User: The target is a Stenotrophomonas resolvase HTH domain-containing protein, possibly just one domain of it: MSNTRDIDAVENLRRLVVRGIVEQTGLNEEHAMPYATAVVAVLQTEFGGERLHIPKAPPSAAQSERQLRIQRDLESGMPVNQVRIRHGVSRSTLHRMFPGGLPKKSA

The starting design is a 92-residue minibinder: NDDDGGPITRDEFQLATEALIAIAAVLTQLNMLDKPTRRDFRRLKRLLRRLEREFIARVRGLKSSRARRQIRRLIRRFARRILREIEEAERQ

Co-folded model of the target and the binder:
């Protein structure tokens, strides 16, 4: 029986894997997607069940760059909805990236 | 201190994920080549085997013997799957 939390966890894992492949290859997301799907399926098969959840691992180099780009956009005053669309992130993902609160516009 | 493994740790899952990402990226690179040459196939196969060895070496640093065995087997199995895909493309 699926629920919203499980759907979000799998989608976050897929995005992490897609981003990892893109950052290592310099290739576009479309070419990475089929291989990311395979990686996610293997991880779910091997580690699925009660122990599989959204990884909270420290950011990879690629994830750190994405977080910095998002931080710069927020600090420039870009509205949160525009940031979500530009970077393909959910509101919950933004709050996980910035647990002390979203970066504010630099004064 | 190695013993019966509990559930997979965050660090163990991250290592497995990193390894699978790196290995999958090899095939992604192949599919972006316009007309891959025999040299390109040899280079990508060498890269794949090097990545497999490097990640298996990192797996040896894990404390749980069950996690070491599980993740090593996973890496080897996935690398063989990707190698098969590369060899299939080479024959075409």
């Amino acid at each position: 029986m699926s629920n919203t939390r499980d759907i979000d966890a799998v989608e976050n894992l897929r995005r992490l894997v897609v981003r990892g492949i893109v950052e290592q290859t310099g290739l576009n997301e479309e070419h990475a997607m089929p291989y990311a799907t395979a990686v996610v399926a293997v991880l779910q098969t091997e580690f699925g069940g009660e122990r599989l959840h959204i990884p909270k691992a420290p950011p990879s180099a690629a994830q750190s760059e994405r977080q910095l780009r998002i931080q710069r956009d927020l600090e420039s005053g870009m509205p949160v909805n525009q940031v979500r669309i530009r970077h393909g992130v959910s509101r919950s993902t933004l709050h996980r990236m910035f647990p002390g609160g979203l970066p504010k516009k630099s004064a | 201190n190695d013993d019966d493994g509990g559930p997979i740790t965050r660090d163990e899952f991250q290592l497995a994920t990193e390894a699978l990402i790196a290995i999958a990226a090899v095939l992604t690179q192949l599919n972006m080549l316009d007309k891959p040459t025999r040299r390109d196939f040899r280079r990508l196969k060498r890269l794949l085997r090097r990545l497999e060895r490097e990640f298996i070496a990192r797996v040896r640093g894990l404390k749980s013997s069950r996690a070491r065995r599980q993740i090593r087997r996973l890496i080897r199995r996935f690398a063989r799957r990707i190698l098969r895909e590369i060899e299939e493309a080479e024959r075409q």

How does it sit?

Expert: The binder's first helix lays Phe13, Leu20 and their neighbours across a hydrophobic target surface that includes Val39, Leu43 and Phe47, while its Asn31 hydrogen-bonds to target Tyr35. From the third helix, Leu74 and Phe78 add packing, and Gln70 and Arg77 engage target Glu46. All structures and binding effects here are computed, not measured.

User: How does Ile21 to Thr alter the interaction?

Expert: It is predicted to enhance it. The smaller threonine still rests against target Val17 and Gly20 but lets go of the target's own Ile21, and binder Ile8 gains contact with target Leu52. Less bulk may let the helix settle better. This candidate becomes the parent.

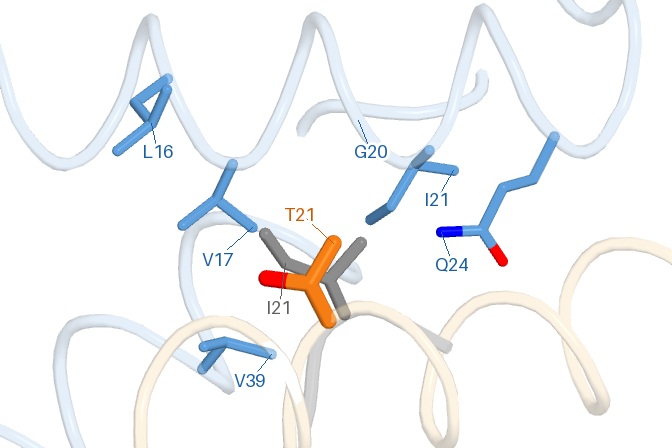
Binder Ile21 to Thr near target Val17, Gly20 and Ile21, with the old side chain gray, the new one orange and target residues blue. Here and below, any dashes link polar atoms that lie close in one sampled model; the description keeps to bonds found in a majority of the models.

User: What is the expected effect of Ala22 to Tyr with Gln29 to Leu?

Expert: Binding is expected to diminish sharply, and the candidate has no reliable placement. In the parent, Ala22 grazes target Gln24 and Gln29 leans on target Thr25. Tyrosine may be too large, or leucine may suit that polar edge poorly. The parent stays.

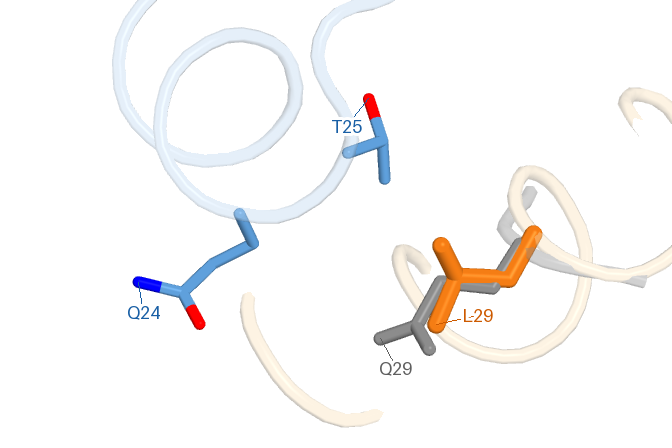
Binder Gln29 to Leu beside target Gln24 and Thr25.

User: Is Phe13 to Val with Ala16 to Val an upgrade?

Expert: No, a large predicted downgrade, with the binding mode left uncertain. Phe13 nestles among target Leu13, Leu43, Phe47, Leu52 and Ile54, a space valine probably cannot fill. Ala16 lies against target Phe47, where branching could crowd. Either edit could be responsible, and neither is kept.

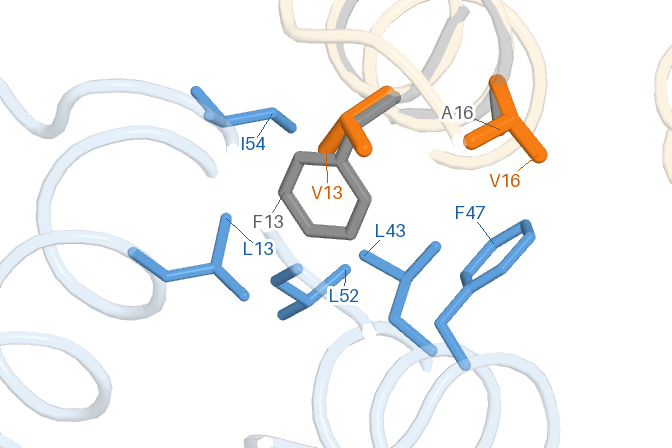
Binder Phe13 to Val and Ala16 to Val, overlaid on the parent's pose near target Leu13, Leu43 and Phe47.

User: I only want edits that improve binding. Does Leu20 to Ile qualify?

Expert: It doesn't; predicted binding falls steeply. Leucine reaches target Val39, Val42 and Leu43, whereas isoleucine retains only Val39. Both are hydrophobic and similar in size, so branching next to the backbone seems the wrong shape here. Leu20 stays.

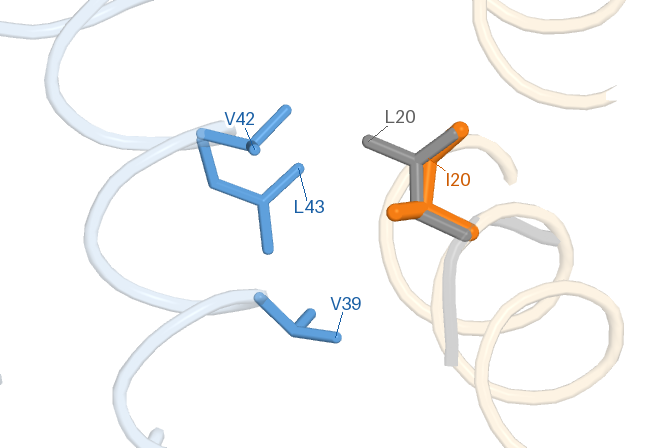
Binder Leu20 to Ile near target Val39, Val42 and Leu43, with the parent overlaid on the new pose.

User: In which direction does Leu74 to Ile push binding?

Expert: Downward, in the prediction. Both side chains touch target Glu46 and Phe47, but binder Gln70 loses its hydrogen bond to Glu46, and binder Ile8 leaves target Leu52. The altered branching may nudge the binder out of position, so the parent keeps leucine.

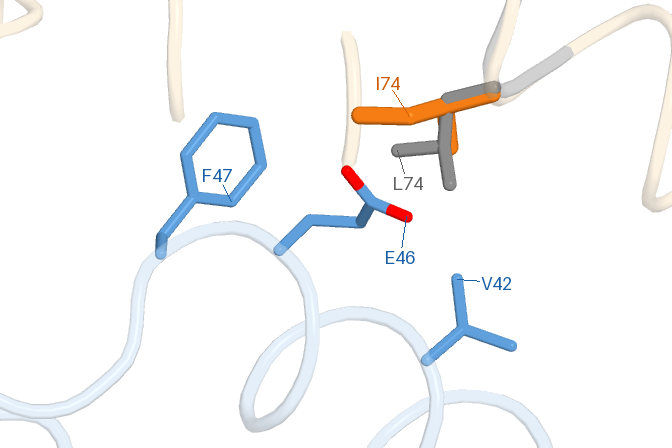
Binder Leu74 to Ile near target Glu46 and Phe47, with the parent overlaid on the new pose.

User: How do Ala22 to Ser and Thr28 to Val alter the interaction?

Expert: The modelled interaction is enhanced. Serine turns a glancing contact with target Gln24 into a hydrogen bond. Valine, shaped like threonine but nonpolar, keeps target Ile21, Leu27 and Tyr35 and adds Thr25. Either could help, and both enter the new parent.

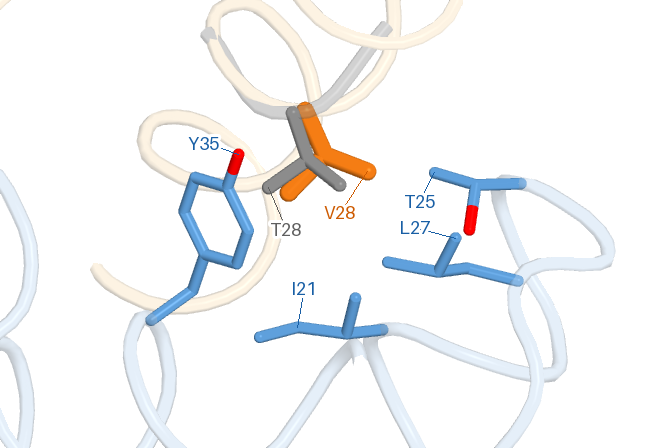
Binder Thr28 to Val among target Ile21, Thr25, Leu27 and Tyr35, with the preceding parent overlaid on the new pose.

User: What should I expect from Leu20 to Glu with Met32 to Ile?

Expert: Much weaker predicted binding. Glutamate only skims target Val39, Val42 and Leu43, hydrophobic neighbours ill suited to its charge. Ile32 keeps target Leu27 but loses methionine's contact with target Thr25. Position 20 is a likely culprit, given its earlier sensitivity, though both edits may contribute. Both are dropped.

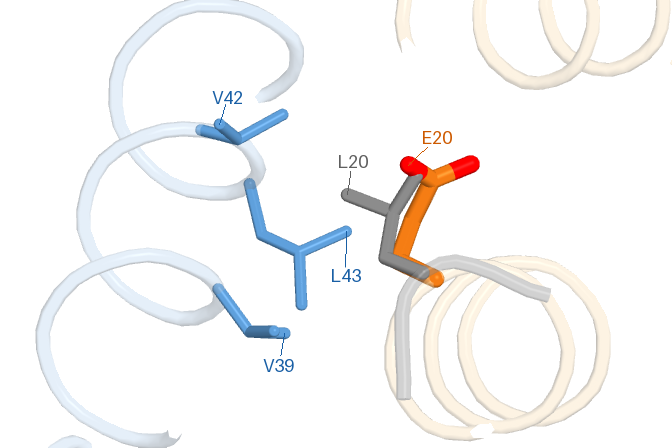
Binder Leu20 to Glu facing target Val39, Val42 and Leu43.

User: Is Gln70 to Lys an upgrade?

Expert: No, a predicted downgrade, although lysine and binder Arg66 both gain salt bridges to target Glu50. Packing against target Glu46 and Phe47 persists, but the hydrogen bond now goes to the Glu46 backbone. Glutamine's bond may matter more than the new, possibly exposed, charge pairs. Gln70 remains.

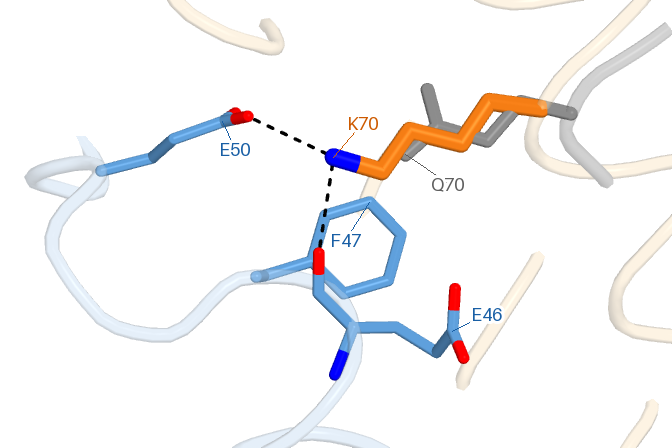
Binder Gln70 to Lys near target Glu46, Phe47 and Glu50.

User: Does Glu88 to Asp qualify as an improvement?

Expert: It doesn't; computed binding is about flat. Glutamate forms a salt bridge with target Arg84 and touches target Arg91, while the shorter aspartate holds neither. These contacts outside the main site apparently add little. The parent stands.

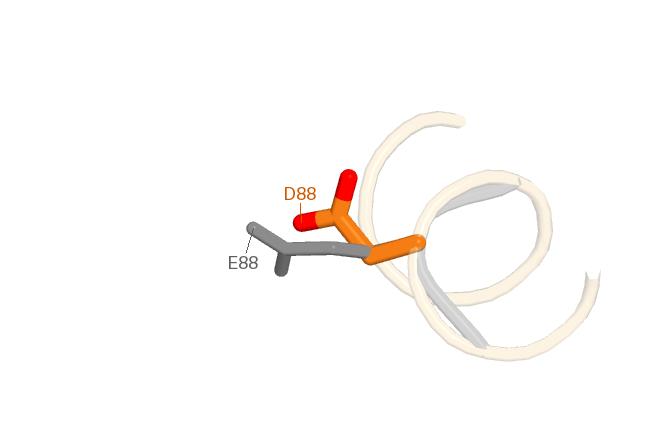
Binder Glu88 to Asp, with the parent overlaid on the new pose and no target residue close enough to show.

User: Which way does Gly61 to Lys push binding?

Expert: Nowhere much; the prediction stays put. This position in the binder's second helix has no lasting contact with the target as either residue, which probably explains the indifference. The edit is not adopted.

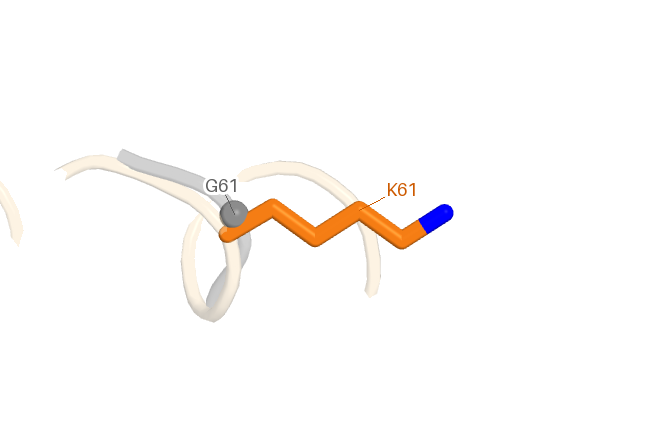
Binder Gly61 to Lys, with the parent overlaid on the new pose and no target residue in range.

User: How do Val28 to Ile and Asn31 to Gln alter the interaction?

Expert: It is predicted to diminish greatly. Ile28 meets the same target residues as valine, and Gln31 preserves the hydrogen bond to target Tyr35 while also pressing against it. The contacts don't explain the loss, though lengthening both side chains might crowd this end of the helix. Neither goes forward.

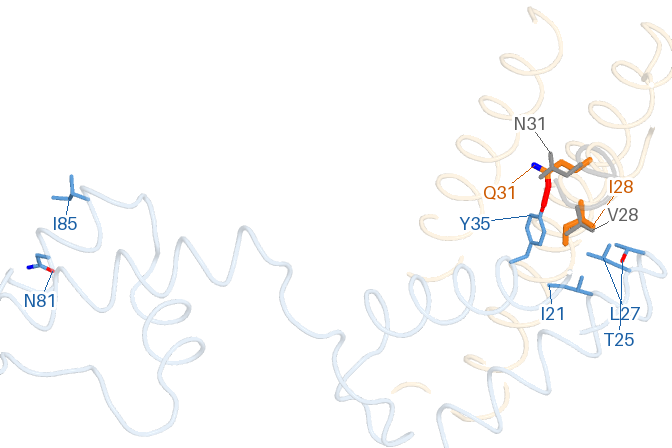
Binder Val28 to Ile and Asn31 to Gln near target Ile21, Thr25, Leu27 and Tyr35.

User: What is the expected effect of Asp2 to Phe with Glu85 to Asp?

Expert: Essentially none is expected. Binder position 2, in the opening loop, finds no steady partner before or after. Asp85 gives up glutamate's salt bridge to target Arg84, again suggesting that this pairing is dispensable. The parent is unchanged.

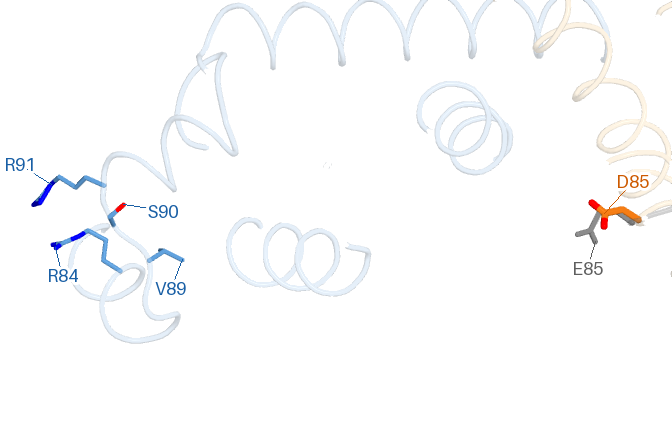
Binder Glu85 to Asp near target Arg84 and Arg91.

User: Is Thr17 to Leu an upgrade?

Expert: No, it is predicted to be a major downgrade. Threonine sits against target Leu43; leucine touches target Leu13 instead. Binder Phe78 gains target Val39, but that seems little compensation for disturbing a snug fit. Thr17 is retained.

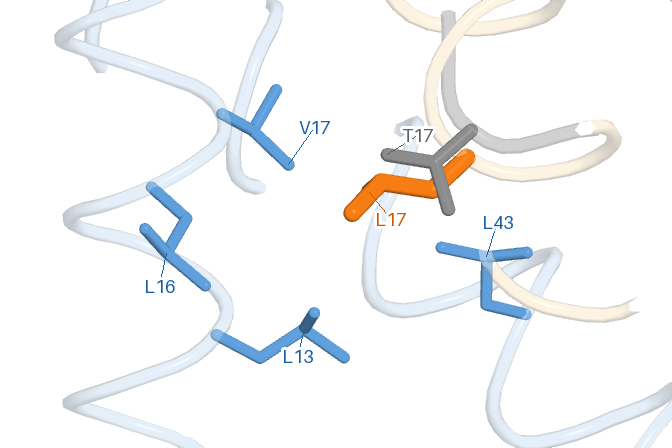
Binder Thr17 to Leu near target Leu13, Val17 and Leu43.

User: Does Thr17 to Asn with Leu27 to Ile qualify?

Expert: It doesn't; modelled binding drops heavily. Asn17 still meets target Leu43, and binder position 27 trades target Ile85 for Tyr35. Binder Leu74 and Phe78 gain target Val42 and Val39 respectively, while Phe13 loses target Ile54. Both replacements of Thr17 lack its branching beside the backbone, which may matter, but Ile27 could also be responsible. The pair is discarded.

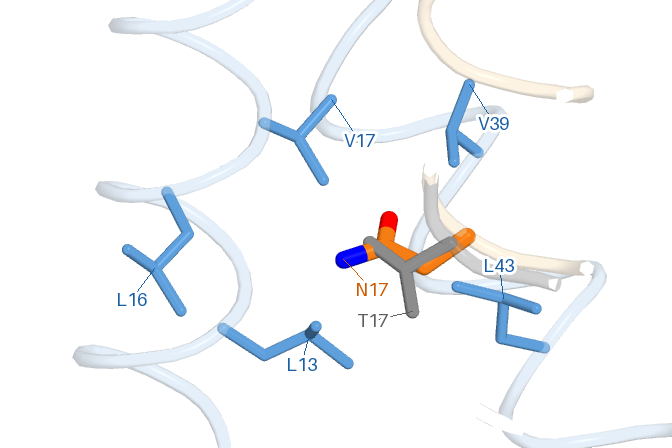
Binder Thr17 to Asn near target Leu13, Val39 and Leu43.

User: Where do Gln70 to Lys and Arg81 to Gln push binding?

Expert: Predicted binding moves downward. Lys70 again bonds to the backbone of target Glu46 and, with binder Arg66, pairs with target Glu50. Gln81 loses arginine's faint contacts with target Ala38, Val42 and Gly88. Lys70 was unfavorable alone, so it may account for the decline. The parent holds.

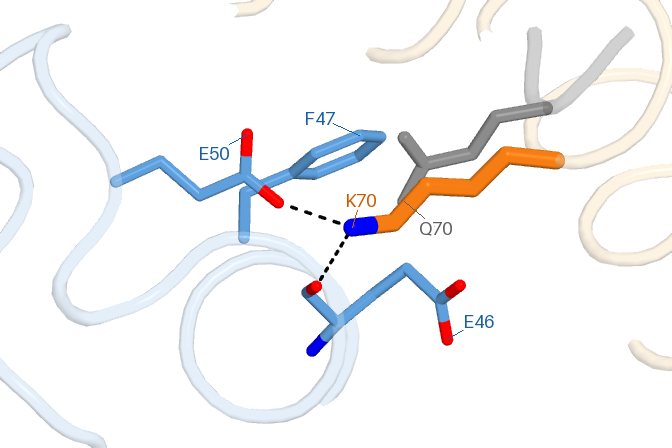
Binder Gln70 to Lys beside target Glu46, Phe47 and Glu50.

User: How do Ala16 to Tyr and Leu20 to Tyr alter the interaction?

Expert: The predicted interaction is severely diminished, and no dependable arrangement emerges. Ala16 normally lies against target Phe47, and Leu20 against target Val39, Val42 and Leu43. There is probably no room for both rings on this closely fitted face. Neither is kept.

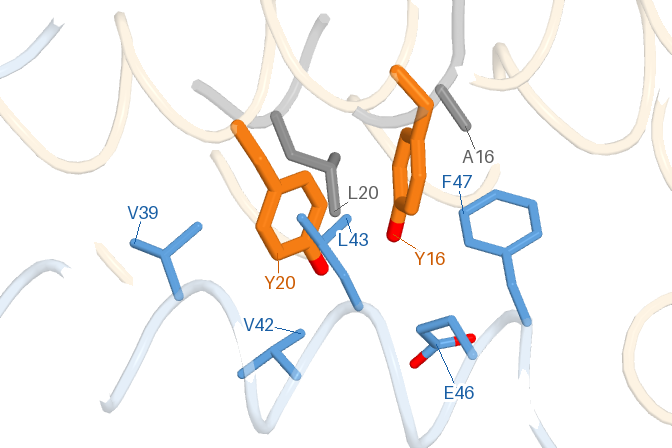
Binder Ala16 to Tyr and Leu20 to Tyr near target Val39, Val42, Leu43 and Phe47.

User: What is the expected effect of Ala24 to Met with Arg43 to Glu?

Expert: It is expected to enhance binding. Alanine hardly reaches target Val39, whereas the long, flexible methionine packs against both Val39 and Tyr35. Binder position 43 has no stable target contact either way. Filling a gap with Met24 is the likelier cause, though the charge reversal is not tested separately. Both edits carry forward.

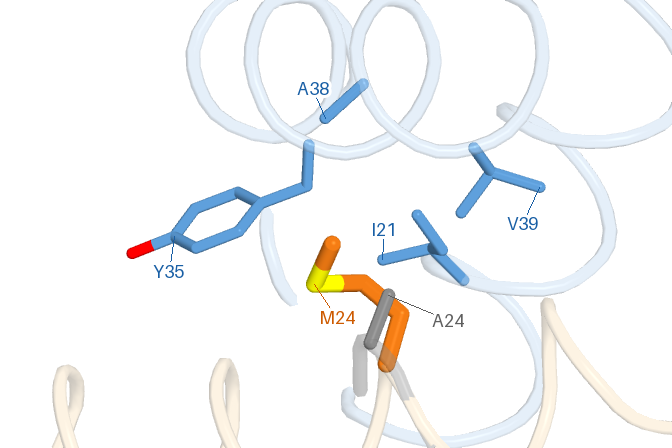
Binder Ala24 to Met near target Tyr35 and Val39.

User: Which design is best overall?

Expert: That last candidate, predicted to bind far better than the start, with a confidently modelled interface. It carries Ile21 to Thr, Ala22 to Ser, Ala24 to Met, Thr28 to Val and Arg43 to Glu: NDDDGGPITRDEFQLATEALTSIMAVLVQLNMLDKPTRRDFRELKRLLRRLEREFIARVRGLKSSRARRQIRRLIRRFARRILREIEEAERQ

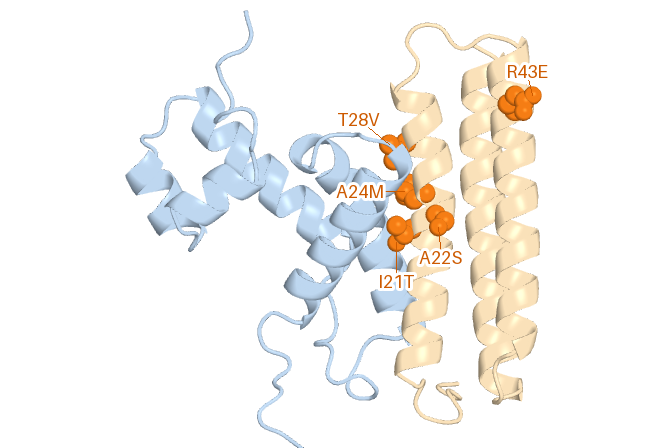
The final complex, with the target pale blue, the binder pale orange and side chains that differ from the start as orange spheres.

User: What does this target want from a binder?

Expert: The predictions favor a closely fitted, largely hydrophobic first helix. Around target Val42, Leu43 and Phe47, that means aromatic Phe13, small Ala16, compact Thr17 and leucine at 20. Further along, they favor modestly sized Thr21 against target Val17 and Gly20, Ser22 bonding to target Gln24, and Met24, Val28 and Asn31 around target Tyr35. On the third helix, Gln70 and Leu74 suit target Glu46 and Phe47, alongside the untested Arg77 and Phe78. Several of these preferences rest on paired edits.

The predictions disfavor isoleucine at binder positions 20 and 74, leucine at 17, lysine at 70, and probably charge or extra bulk where the fit is already tight. Peripheral salt bridges seem to matter less than side-chain shape along the main contact face.